Q: What is the target, and which part of it does the binder face?
A: It is a cupin domain protein from Jeotgalicoccus, perhaps one domain of a longer chain; cupins are known for their compact β-barrel fold. The site mixes strand residues (His46, Ser48, Lys67, Gly68, Glu69, Phe77, Pro79, Val80, Val97) with loop residues (Asp16, Lys18, Thr99, Glu100, Asp101). It therefore offers a greasy patch around Phe77, with positive lysines and negative acids close by.

Q: Here are the two chains, each numbered sequentially from its first residue.
Target: MIINPEETIELKNRFDGKGSIFSTSYIKEDDFEGIRKVLEIELEPHASIGYHQHIDEGEIYHIIEGKGEFQDSDGTFKPVSKGDCCVITKGQSHGLVNTEDKPLKIVAIIF
Starting binder, a nanobody: EVQLVESGGGLVQAGGSLRLSCAASGSNFIFLLMRWYRQAPGKQRELVASITVSGRIDYVDSVKGRFTISRDNAENTLYLQMNSLKPEDTAVYYCWDLYLGQGVGDYWGQGTQVTVSS

Computed backbone of the complex, before any changes:
């Protein structure tokens, strides 16, 4: 089965972050057991997904293009680049900052 | 409100050294990305060096091996050590900071003048 993306949407100041991100949904809630969402997200230069908590779910950010700073579950910032996979689990928080003058692209998986 | 104050500029002969400082006054936030920019007369402002909160450093090619960016998180101070200065390094040098909080845009101080004589 090949899944077509939904229309890309712009999200401004996501979770009290800075600037715009562009989100494209591939898998939504209730499509599959064990996977809640699969998204492709592009962060504009210097944009961010603000630090926020996931209550009953985990989330993966897989960096597919660019560089940035991942705010991990302990609140600390860690450098990330293409190929890095960032994971938080139930009850943890995370955030992501694009520190570059180029777009930062990720695949986000919520489980 | 964040205020960035640059200092340490001056007149120096080619081959000399200067150390620039950028102090953040009235600030109590985490500096996620700090940069030095410079602007020569009649030219656009250009990036010189950057440092992230995790310590990742980047330089423009023309200053690599000569300039060193560093930060002191305890003193909220950014530094630029400039060695082997050339006349083409003559510019006003500006500190810049990426702030994630509301209402903080581009903060550009008055800058500090660096003049390198041949």
């Amino acid at each position: 089965m090949i899944i077509n993306p939904e229309e890309t949407i712009e999200l401004k100041n996501r979770f009290d972050g800075k600037g715009s991100i562009f989100s494209t949904s591939y898998i939504k809630e209730d499509d599959f057991e064990g996977i809640r969402k699969v998204l492709e997200i592009e962060l504009e230069p210097h944009a961010s997904i603000g630090y926020h908590q996931h209550i009953d779910e985990g989330e993966i950010y897989h960096i597919i293009e660019g560089k940035g700073e991942f705010q991990d579950s302990d609140g600390t910032f860690k450098p990330v680049s293409k190929g890095d996979c960032c994971v938080i689990t139930k009850g943890q928080s995370h955030g992501l900052v694009n520190t570059e003058d180029k777009p930062l692209k990720i695949v986000a998986i919520i489980f | 409100e964040v205020q960035l104050v640059e200092s340490g500029g001056g007149l120096v002969q080619a081959g000399g050294s200067l150390r620039l400082s950028c102090a953040a006054s009235g600030s109590n936030f985490i500096f996620l990305l700090m940069r030095w920019y410079r602007q020569a007369p009649g030219k656009q402002r250009e990036l010189v060096a950057s440092i992230t909160v995790s310590g990742r450093i980047d330089y423009v090619d023309s200053v690599k091996g000569r300039f060193t960016i560093s930060r002191d998180n305890a003193e909220n101070t950014l530094y630029l050590q400039m060695n082997s200065l050339k006349p083409e390094d003559t510019a006003v040098y500006y500190c810049w900071d990426l702030y994630l909080g509301q209402g903080v845009g581009d903060y550009w101080g008055q800058g500090t003048q660096v003049t390198v004589s041949s």
How does this nanobody sit on the site, and how far can we trust the picture?
A: The structures and the outcomes are all computed; no binding has been measured. In the model, CDR1 places Leu32 on target Phe77, Leu33 on Thr99, and Arg35 in a salt bridge with Asp101. In CDR2, Thr52 and Ser54 hydrogen-bond to target Glu69, Val53 lies against Glu69 and Phe77, and Arg56 reaches Lys67, Thr99 and Glu100. Asp58 sits near Glu100, a like charge. In CDR3, Trp96 covers His46, and Leu98 touches Lys18 and His46.

Q: Round 1 is Leu32→Met/Tyr99→Arg. What did the old residues do?
A: Leu32, in CDR1, rests on target Phe77, while Tyr99, in CDR3, only grazes Lys18. The pair is predicted to be severely damaging, so the starting design stays the best design so far. The model cannot place this variant reliably, so there are no new contacts to read. Arginine would bring a positive charge near Lys18, a possible problem, but the two mutations can't be separated.

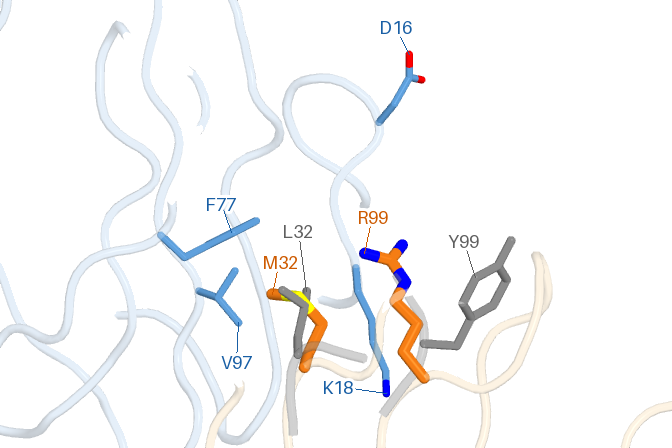
Close-up of Leu32→Met/Tyr99→Arg near target Asp16, Lys18, Phe77 and Val97, with old side chains gray, new ones orange and target residues blue. The close-ups each come from a single predicted structure, whose polar contacts are dashed; the text counts only contacts that most of the models share.

Q: Round 2 is Ser54→Asn/Leu100→Ile, in CDR2 and CDR3. What is at stake?
A: Ser54 hydrogen-bonds to target Glu69 and sits against Pro79; Leu100 has no lasting target contact. Predicted binding is far weaker, and the mutations are dropped. No dependable pose emerges. Asparagine is larger than serine and may fit poorly beside Pro79, though Leu100→Ile could share the blame.

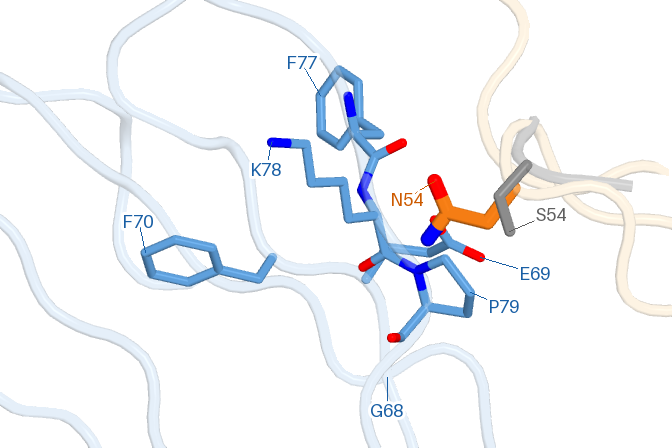
Close-up of Ser54→Asn, laid onto the earlier design's pose, with target Gly68, Glu69, Phe70, Phe77, Lys78 and Pro79.

Q: Round 3 is Leu33→Asn/Leu100→Trp. What does Leu33 contribute?
A: Leu33, in CDR1, lies against target Thr99, while Leu100 still lacks a steady partner. The double mutant underperforms in silico by a wide margin and is not kept. Again the model gives no trustworthy placement. Asparagine swaps a greasy side chain for a polar one, which may cost packing, but the tryptophan arrived alongside it.

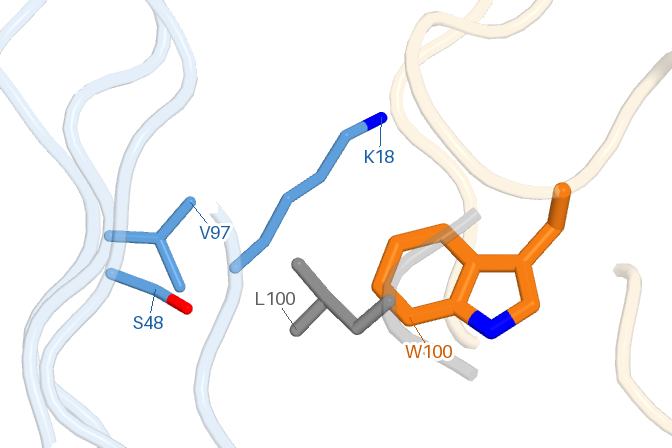
Close-up of Leu100→Trp, laid onto the earlier design's pose, near target Lys18, Ser48 and Val97.

Q: Round 4 is Asp58→Glu/Gln102→Lys. Does one more carbon in an acid matter?
A: Asp58, in CDR2, sits near target Glu100 without a favorable partner, and Gln102, in CDR3, touches nothing steadily. The pair is expected to be a stronger binder and becomes the best design so far. Glu58 now forms a salt bridge with target Lys67, though it remains near Glu100. The longer acid probably reaches the lysine better; Lys102 makes no steady contact, but its share is untested.

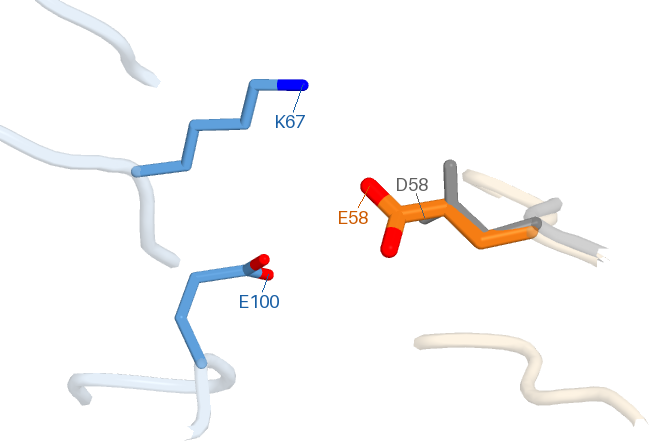
Close-up of Asp58→Glu with target Lys67 and Glu100.

Q: Round 5 is Met34→Arg, in CDR1. Does Met34 touch the target?
A: No, it has no steady contact there. Even so, the mutation is predicted to be beneficial and is carried forward. Arg34 doesn't touch the target either, but its neighbor Arg35 gains a hydrogen bond to the backbone of target Thr99. Any benefit is presumably indirect, and the contacts don't show how it arises.

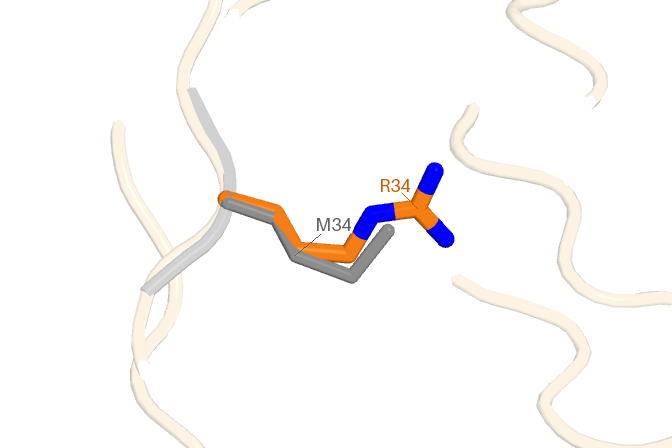
Close-up of Met34→Arg, with no target residue near enough to be drawn.

Q: Round 6 is Tyr99→Val/Gly105→Asn, both in CDR3. What do they touch now?
A: Neither holds a steady target contact in the current model. The pair outperforms its parent in silico and becomes the best design so far. Val99 and Asn105 make no steady target contacts of their own, so the interface offers no explanation, and neither mutation can be credited alone.

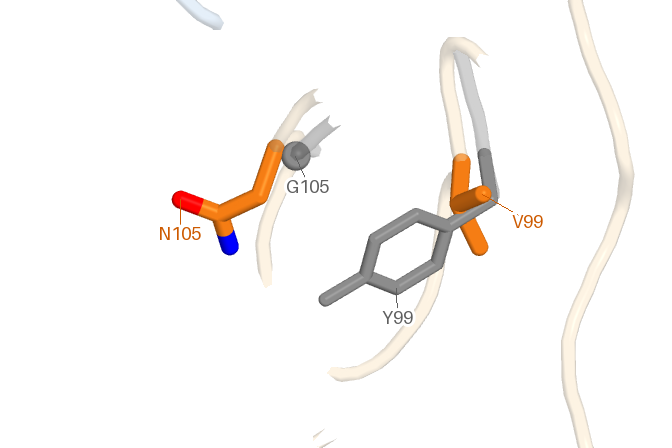
Close-up of Tyr99→Val/Gly105→Asn, with no target residue near enough to be drawn.

Q: Round 7 is Leu33→Val, alone this time. Is a slightly smaller greasy residue enough?
A: Leu33 rests on target Thr99. With valine, predicted binding is weaker, so leucine stays. Val33 still touches Thr99; its smaller side chain probably fills the space less well.

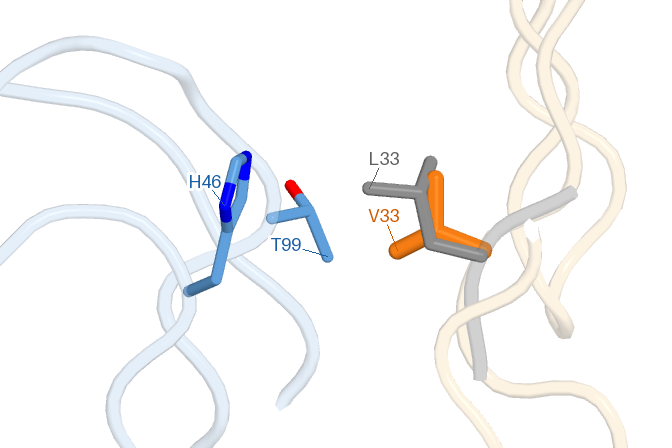
Close-up of Leu33→Val with target His46 and Thr99.

Q: Round 8 is Ile30→Leu/Asp106→Gly. What would be given up?
A: Ile30, in CDR1, lies on target Phe77. Asp106, in CDR3, holds Lys18 through a salt bridge and packing. The pair is predicted to be neutral, and the best design so far is unchanged. Leu30 keeps the Phe77 contact, while Gly106 loses Lys18. Arg35 loses its hydrogen bonds to His46 and to the Thr99 backbone, and Thr52 its packing on Thr99. In return, Ser54 gains a backbone hydrogen bond to Glu69 and packing on Lys78, and Arg56 reaches Pro79. These gains may offset the losses.

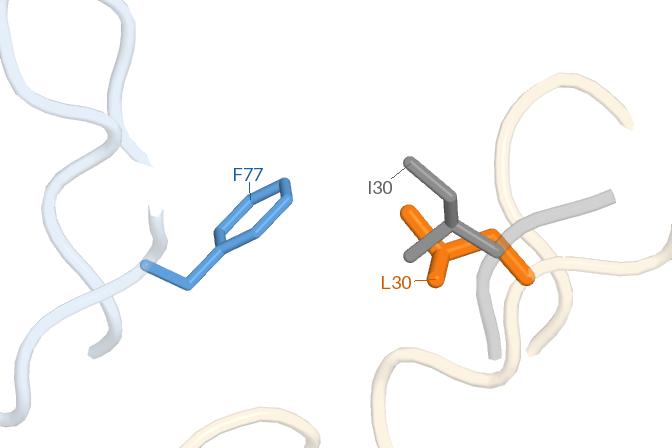
Close-up of Ile30→Leu against target Phe77.

Q: Round 9 is Glu58→Asn/Val104→Ile. What does position 58 hold now?
A: Glu58 has its salt bridge with target Lys67, with Glu100 still nearby, and Val104, in CDR3, packs on Lys18. The double mutant is expected to be a much weaker binder and is discarded. Asn58 has no steady contact, Ile104 keeps Lys18, and Asp106 loses its packing there. Losing the negative charge opposite Lys67 is a likely factor, though the isoleucine isn't cleared.

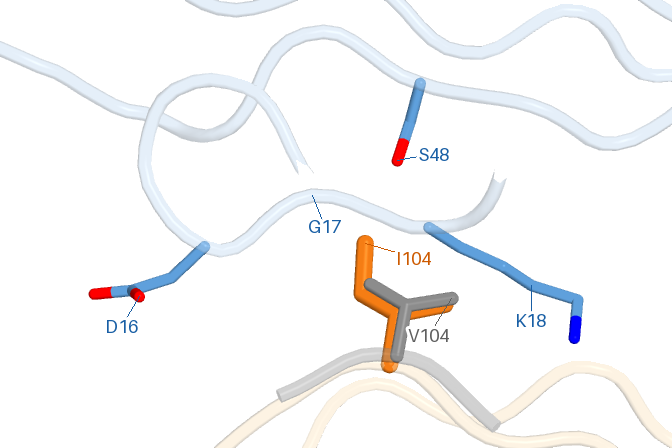
Close-up of Val104→Ile near target Asp16, Gly17, Lys18 and Ser48.

Q: Round 10 is Leu33→Ala. What if that side chain shrinks further?
A: Leu33's contact is with target Thr99. Alanine is predicted to be highly deleterious, and leucine stays. The Thr99 contact vanishes and the whole pose shifts: Ile30 leaves Phe77, Arg35 loses its hydrogen bond to His46, and Arg56 no longer packs on Lys67. Alanine is probably too small to fill this spot.

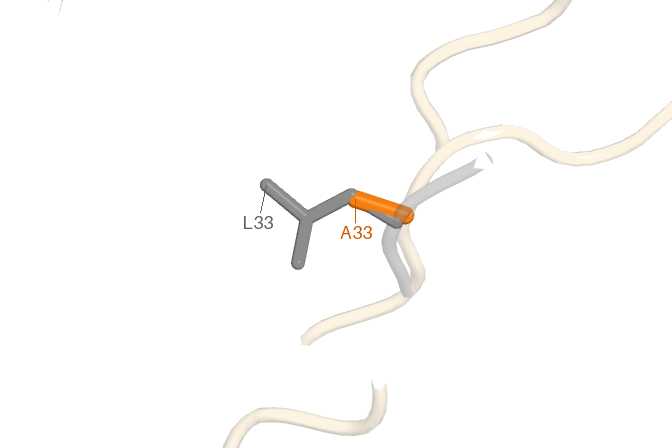
Close-up of Leu33→Ala, with the old binder laid onto the new pose and no target residue near enough to be drawn.

Q: Round 11 is Ser54→Gly/Arg56→Lys, both in CDR2. The charge at 56 survives; does the interface?
A: Ser54 bonds to target Glu69 and touches Pro79. Arg56 packs on Lys67, hydrogen-bonds to Thr99 and pairs with Glu100. Together the mutations are predicted to be severely damaging and are rejected. The model settles on no reliable pose. Glycine has no side chain to replace serine's contacts, and lysine may not match arginine's several interactions; the two effects are not separated.

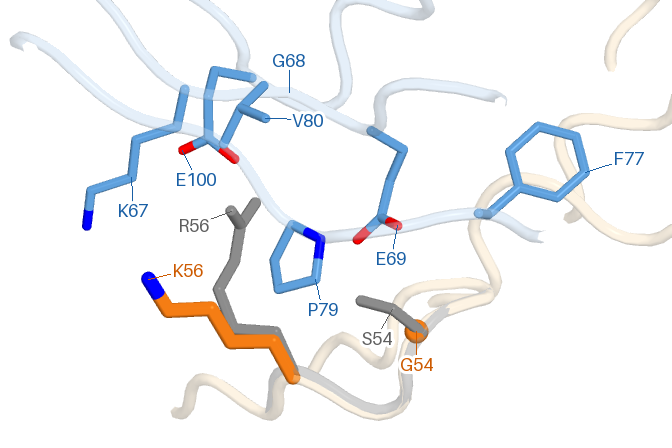
Close-up of Ser54→Gly/Arg56→Lys, laid onto the earlier design's pose, with target Lys67, Gly68, Glu69, Phe77, Pro79, Val80 and Glu100.

Q: Round 12 is Ser54→Gly/Leu98→Phe. What does Leu98 do?
A: Leu98, in CDR3, packs on target Lys18, while Ser54 keeps its Glu69 and Pro79 contacts. Predicted binding is far weaker, and neither mutation is kept. There is no dependable pose here either. Glycine removes serine's polar side chain, and phenylalanine is bulkier than leucine; either could be responsible.

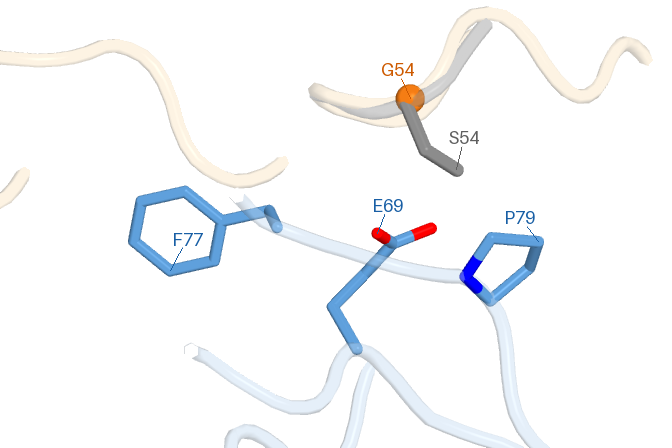
Close-up of Ser54→Gly, laid onto the earlier design's pose, with target Glu69, Phe77 and Pro79.

Q: Round 13 is Ser54→Arg/Gly103→Ser. Could a positive charge suit Glu69?
A: Ser54 already hydrogen-bonds to target Glu69 and touches Pro79, and Gly103, in CDR3, merely brushes Asp16. The pair underperforms badly in silico, so the best design so far stands. The variant's pose is too uncertain to interpret. Arginine has the right charge for Glu69 but is much larger than serine, so crowding is plausible; the Gly103 change adds doubt.

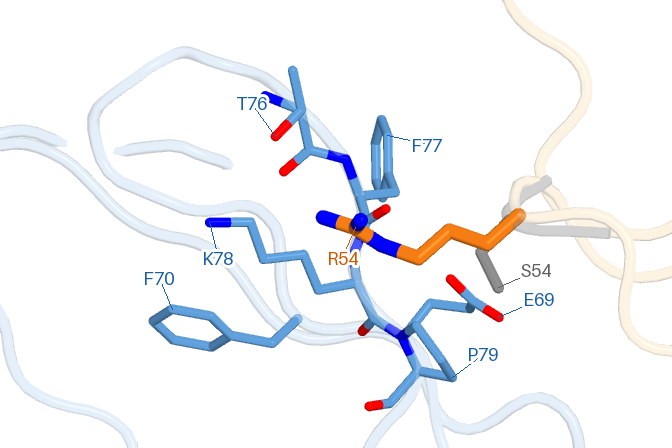
Close-up of Ser54→Arg, laid onto the earlier design's pose, with target Glu69, Phe70, Thr76, Phe77, Lys78 and Pro79.

Q: Round 14 is Leu98→Trp, by itself. Would a large aromatic cover more of the target?
A: Leu98's partner is target Lys18. The mutation is predicted to be strongly deleterious, and leucine remains. Trp98 does touch more: Lys18, His46, Ala47, Val97, Asn98 and Thr99. Yet Arg35 loses its bond to the Thr99 backbone, Asp106 loses its packing on Lys18, and Arg56 ends up near like-charged Lys67. The bulk probably disturbs its neighbors more than its own contacts repay.

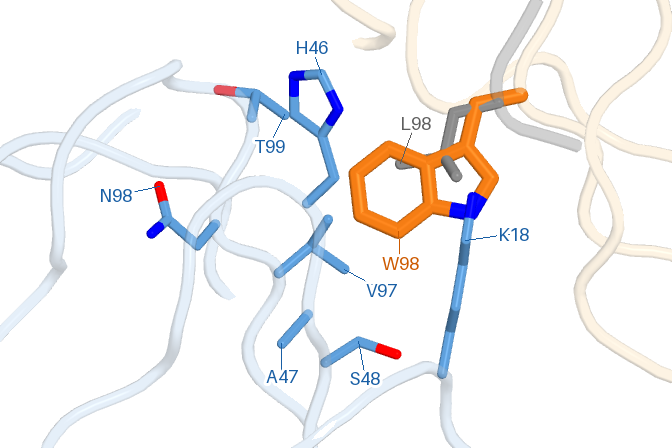
Close-up of Leu98→Trp with target Lys18, His46, Ala47, Ser48, Val97, Asn98 and Thr99.

Q: Round 15 is Leu100→Tyr. Could an aromatic here use Phe77?
A: Leu100, in CDR3, makes only glancing contact with target Phe77. Tyrosine is expected to be a weaker binder and is not adopted. Tyr100 does pack on Phe77, so the listed contacts don't explain the decline.

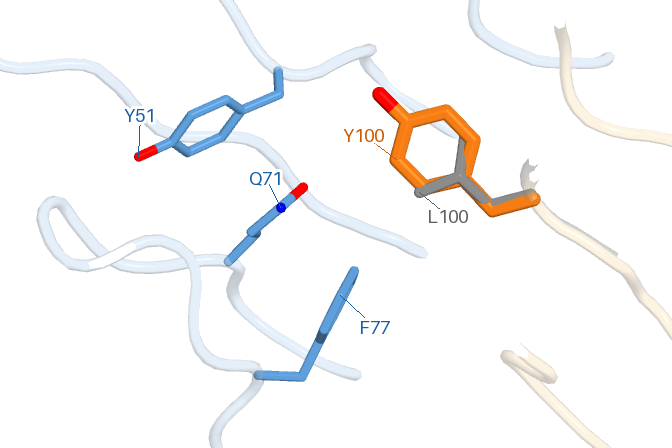
Close-up of Leu100→Tyr with target Tyr51, Gln71 and Phe77.

Q: Round 16 is Arg56→Tyr. Can an uncharged ring do arginine's work?
A: Arg56 packs on target Lys67, hydrogen-bonds to Thr99 and forms a salt bridge with Glu100. The mutation is predicted to be damaging, so arginine stays. Tyr56 keeps only a hydrogen bond to Lys67. Without a positive charge it cannot pair with Glu100, a likely reason for the drop.

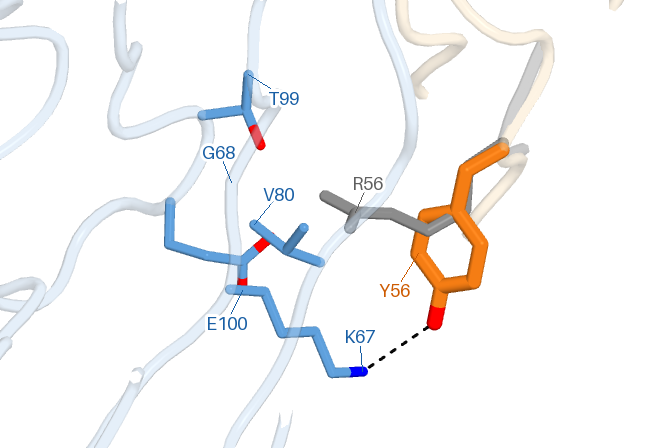
Close-up of Arg56→Tyr with target Lys67, Gly68, Val80, Thr99 and Glu100.

Q: Round 17 is Asp106→Thr. What becomes of the link to Lys18?
A: Asp106 packs on target Lys18 and forms a salt bridge with it. Threonine is predicted to be disadvantageous, and aspartate is retained. Thr106 scarcely meets Lys18, although Arg56 gains a hydrogen bond to the Gly68 backbone. The lost charge pair may matter, but glycine here was neutral alongside Ile30→Leu, so it can't be called essential.

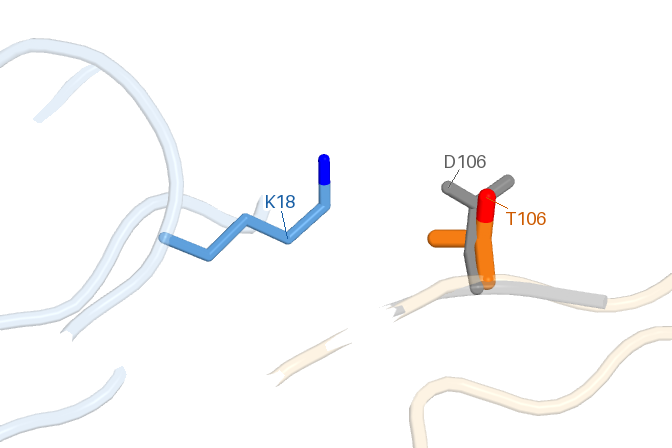
Close-up of Asp106→Thr with target Lys18.

Q: Round 18 is Trp96→Phe. Does one aromatic serve as well as another?
A: Trp96, in CDR3, packs on target His46. With phenylalanine, predicted binding is weaker, and tryptophan stays. Phe96 still packs on His46, Leu33 now touches it too, and Arg56 bonds to the Gly68 backbone. The smaller ring probably covers less surface, and the gains don't make up for it.

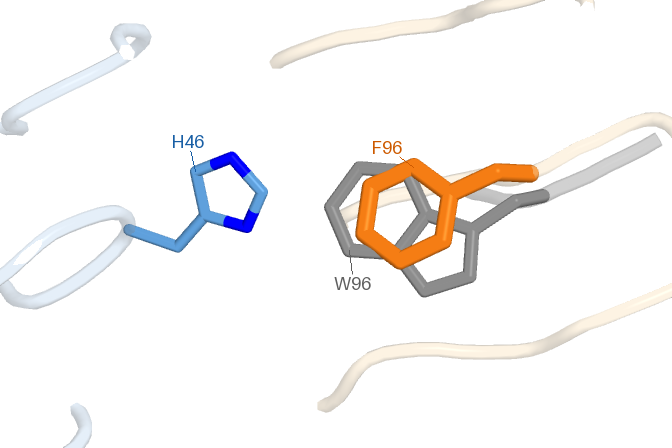
Close-up of Trp96→Phe with target His46.

Q: Which design stands at the end?
A: The one carrying Met34→Arg, Asp58→Glu, Tyr99→Val, Gln102→Lys and Gly105→Asn. It is predicted to bind far more strongly than the starting nanobody, with a confidently modelled interface.
Final binder: EVQLVESGGGLVQAGGSLRLSCAASGSNFIFLLRRWYRQAPGKQRELVASITVSGRIEYVDSVKGRFTISRDNAENTLYLQMNSLKPEDTAVYYCWDLVLGKGVNDYWGQGTQVTVSS

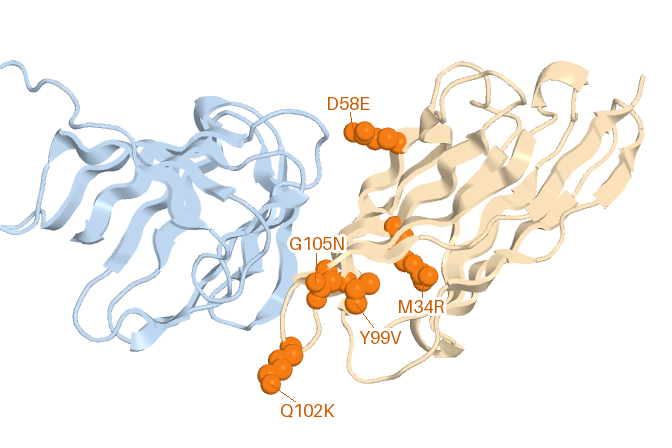
The whole final complex, target pale blue and binder pale orange, with side chains that differ from the start as orange spheres.

Q: So what does this target want from a binder?
A: The predictions favor a greasy CDR1, with Ile30 and Leu32 on target Phe77 and Leu33 on Thr99. At 33, leucine beats valine, and alanine does far worse. Arg35, Thr52 and Val53 also carry modelled contacts, but no round varies them.

In CDR2, position 56 favors arginine, which serves Lys67, Thr99 and Glu100 together. Position 58 favors an acid long enough to pair with Lys67, though both tests there came with a partner. Small, polar Ser54 looks worth keeping beside Glu69 and Pro79: asparagine, glycine and arginine all fared badly, but never alone.

In CDR3, the predictions favor tryptophan at 96 over His46 and leucine at 98 by Lys18, where tryptophan is too much. Aspartate at 106 suits Lys18, with the glycine result as a caution. Avoid shrinking Leu33, removing the charge at 56, or adding bulk at 98 just to gain contacts. Positions away from the target matter too: Met34→Arg helps in the predictions without touching it.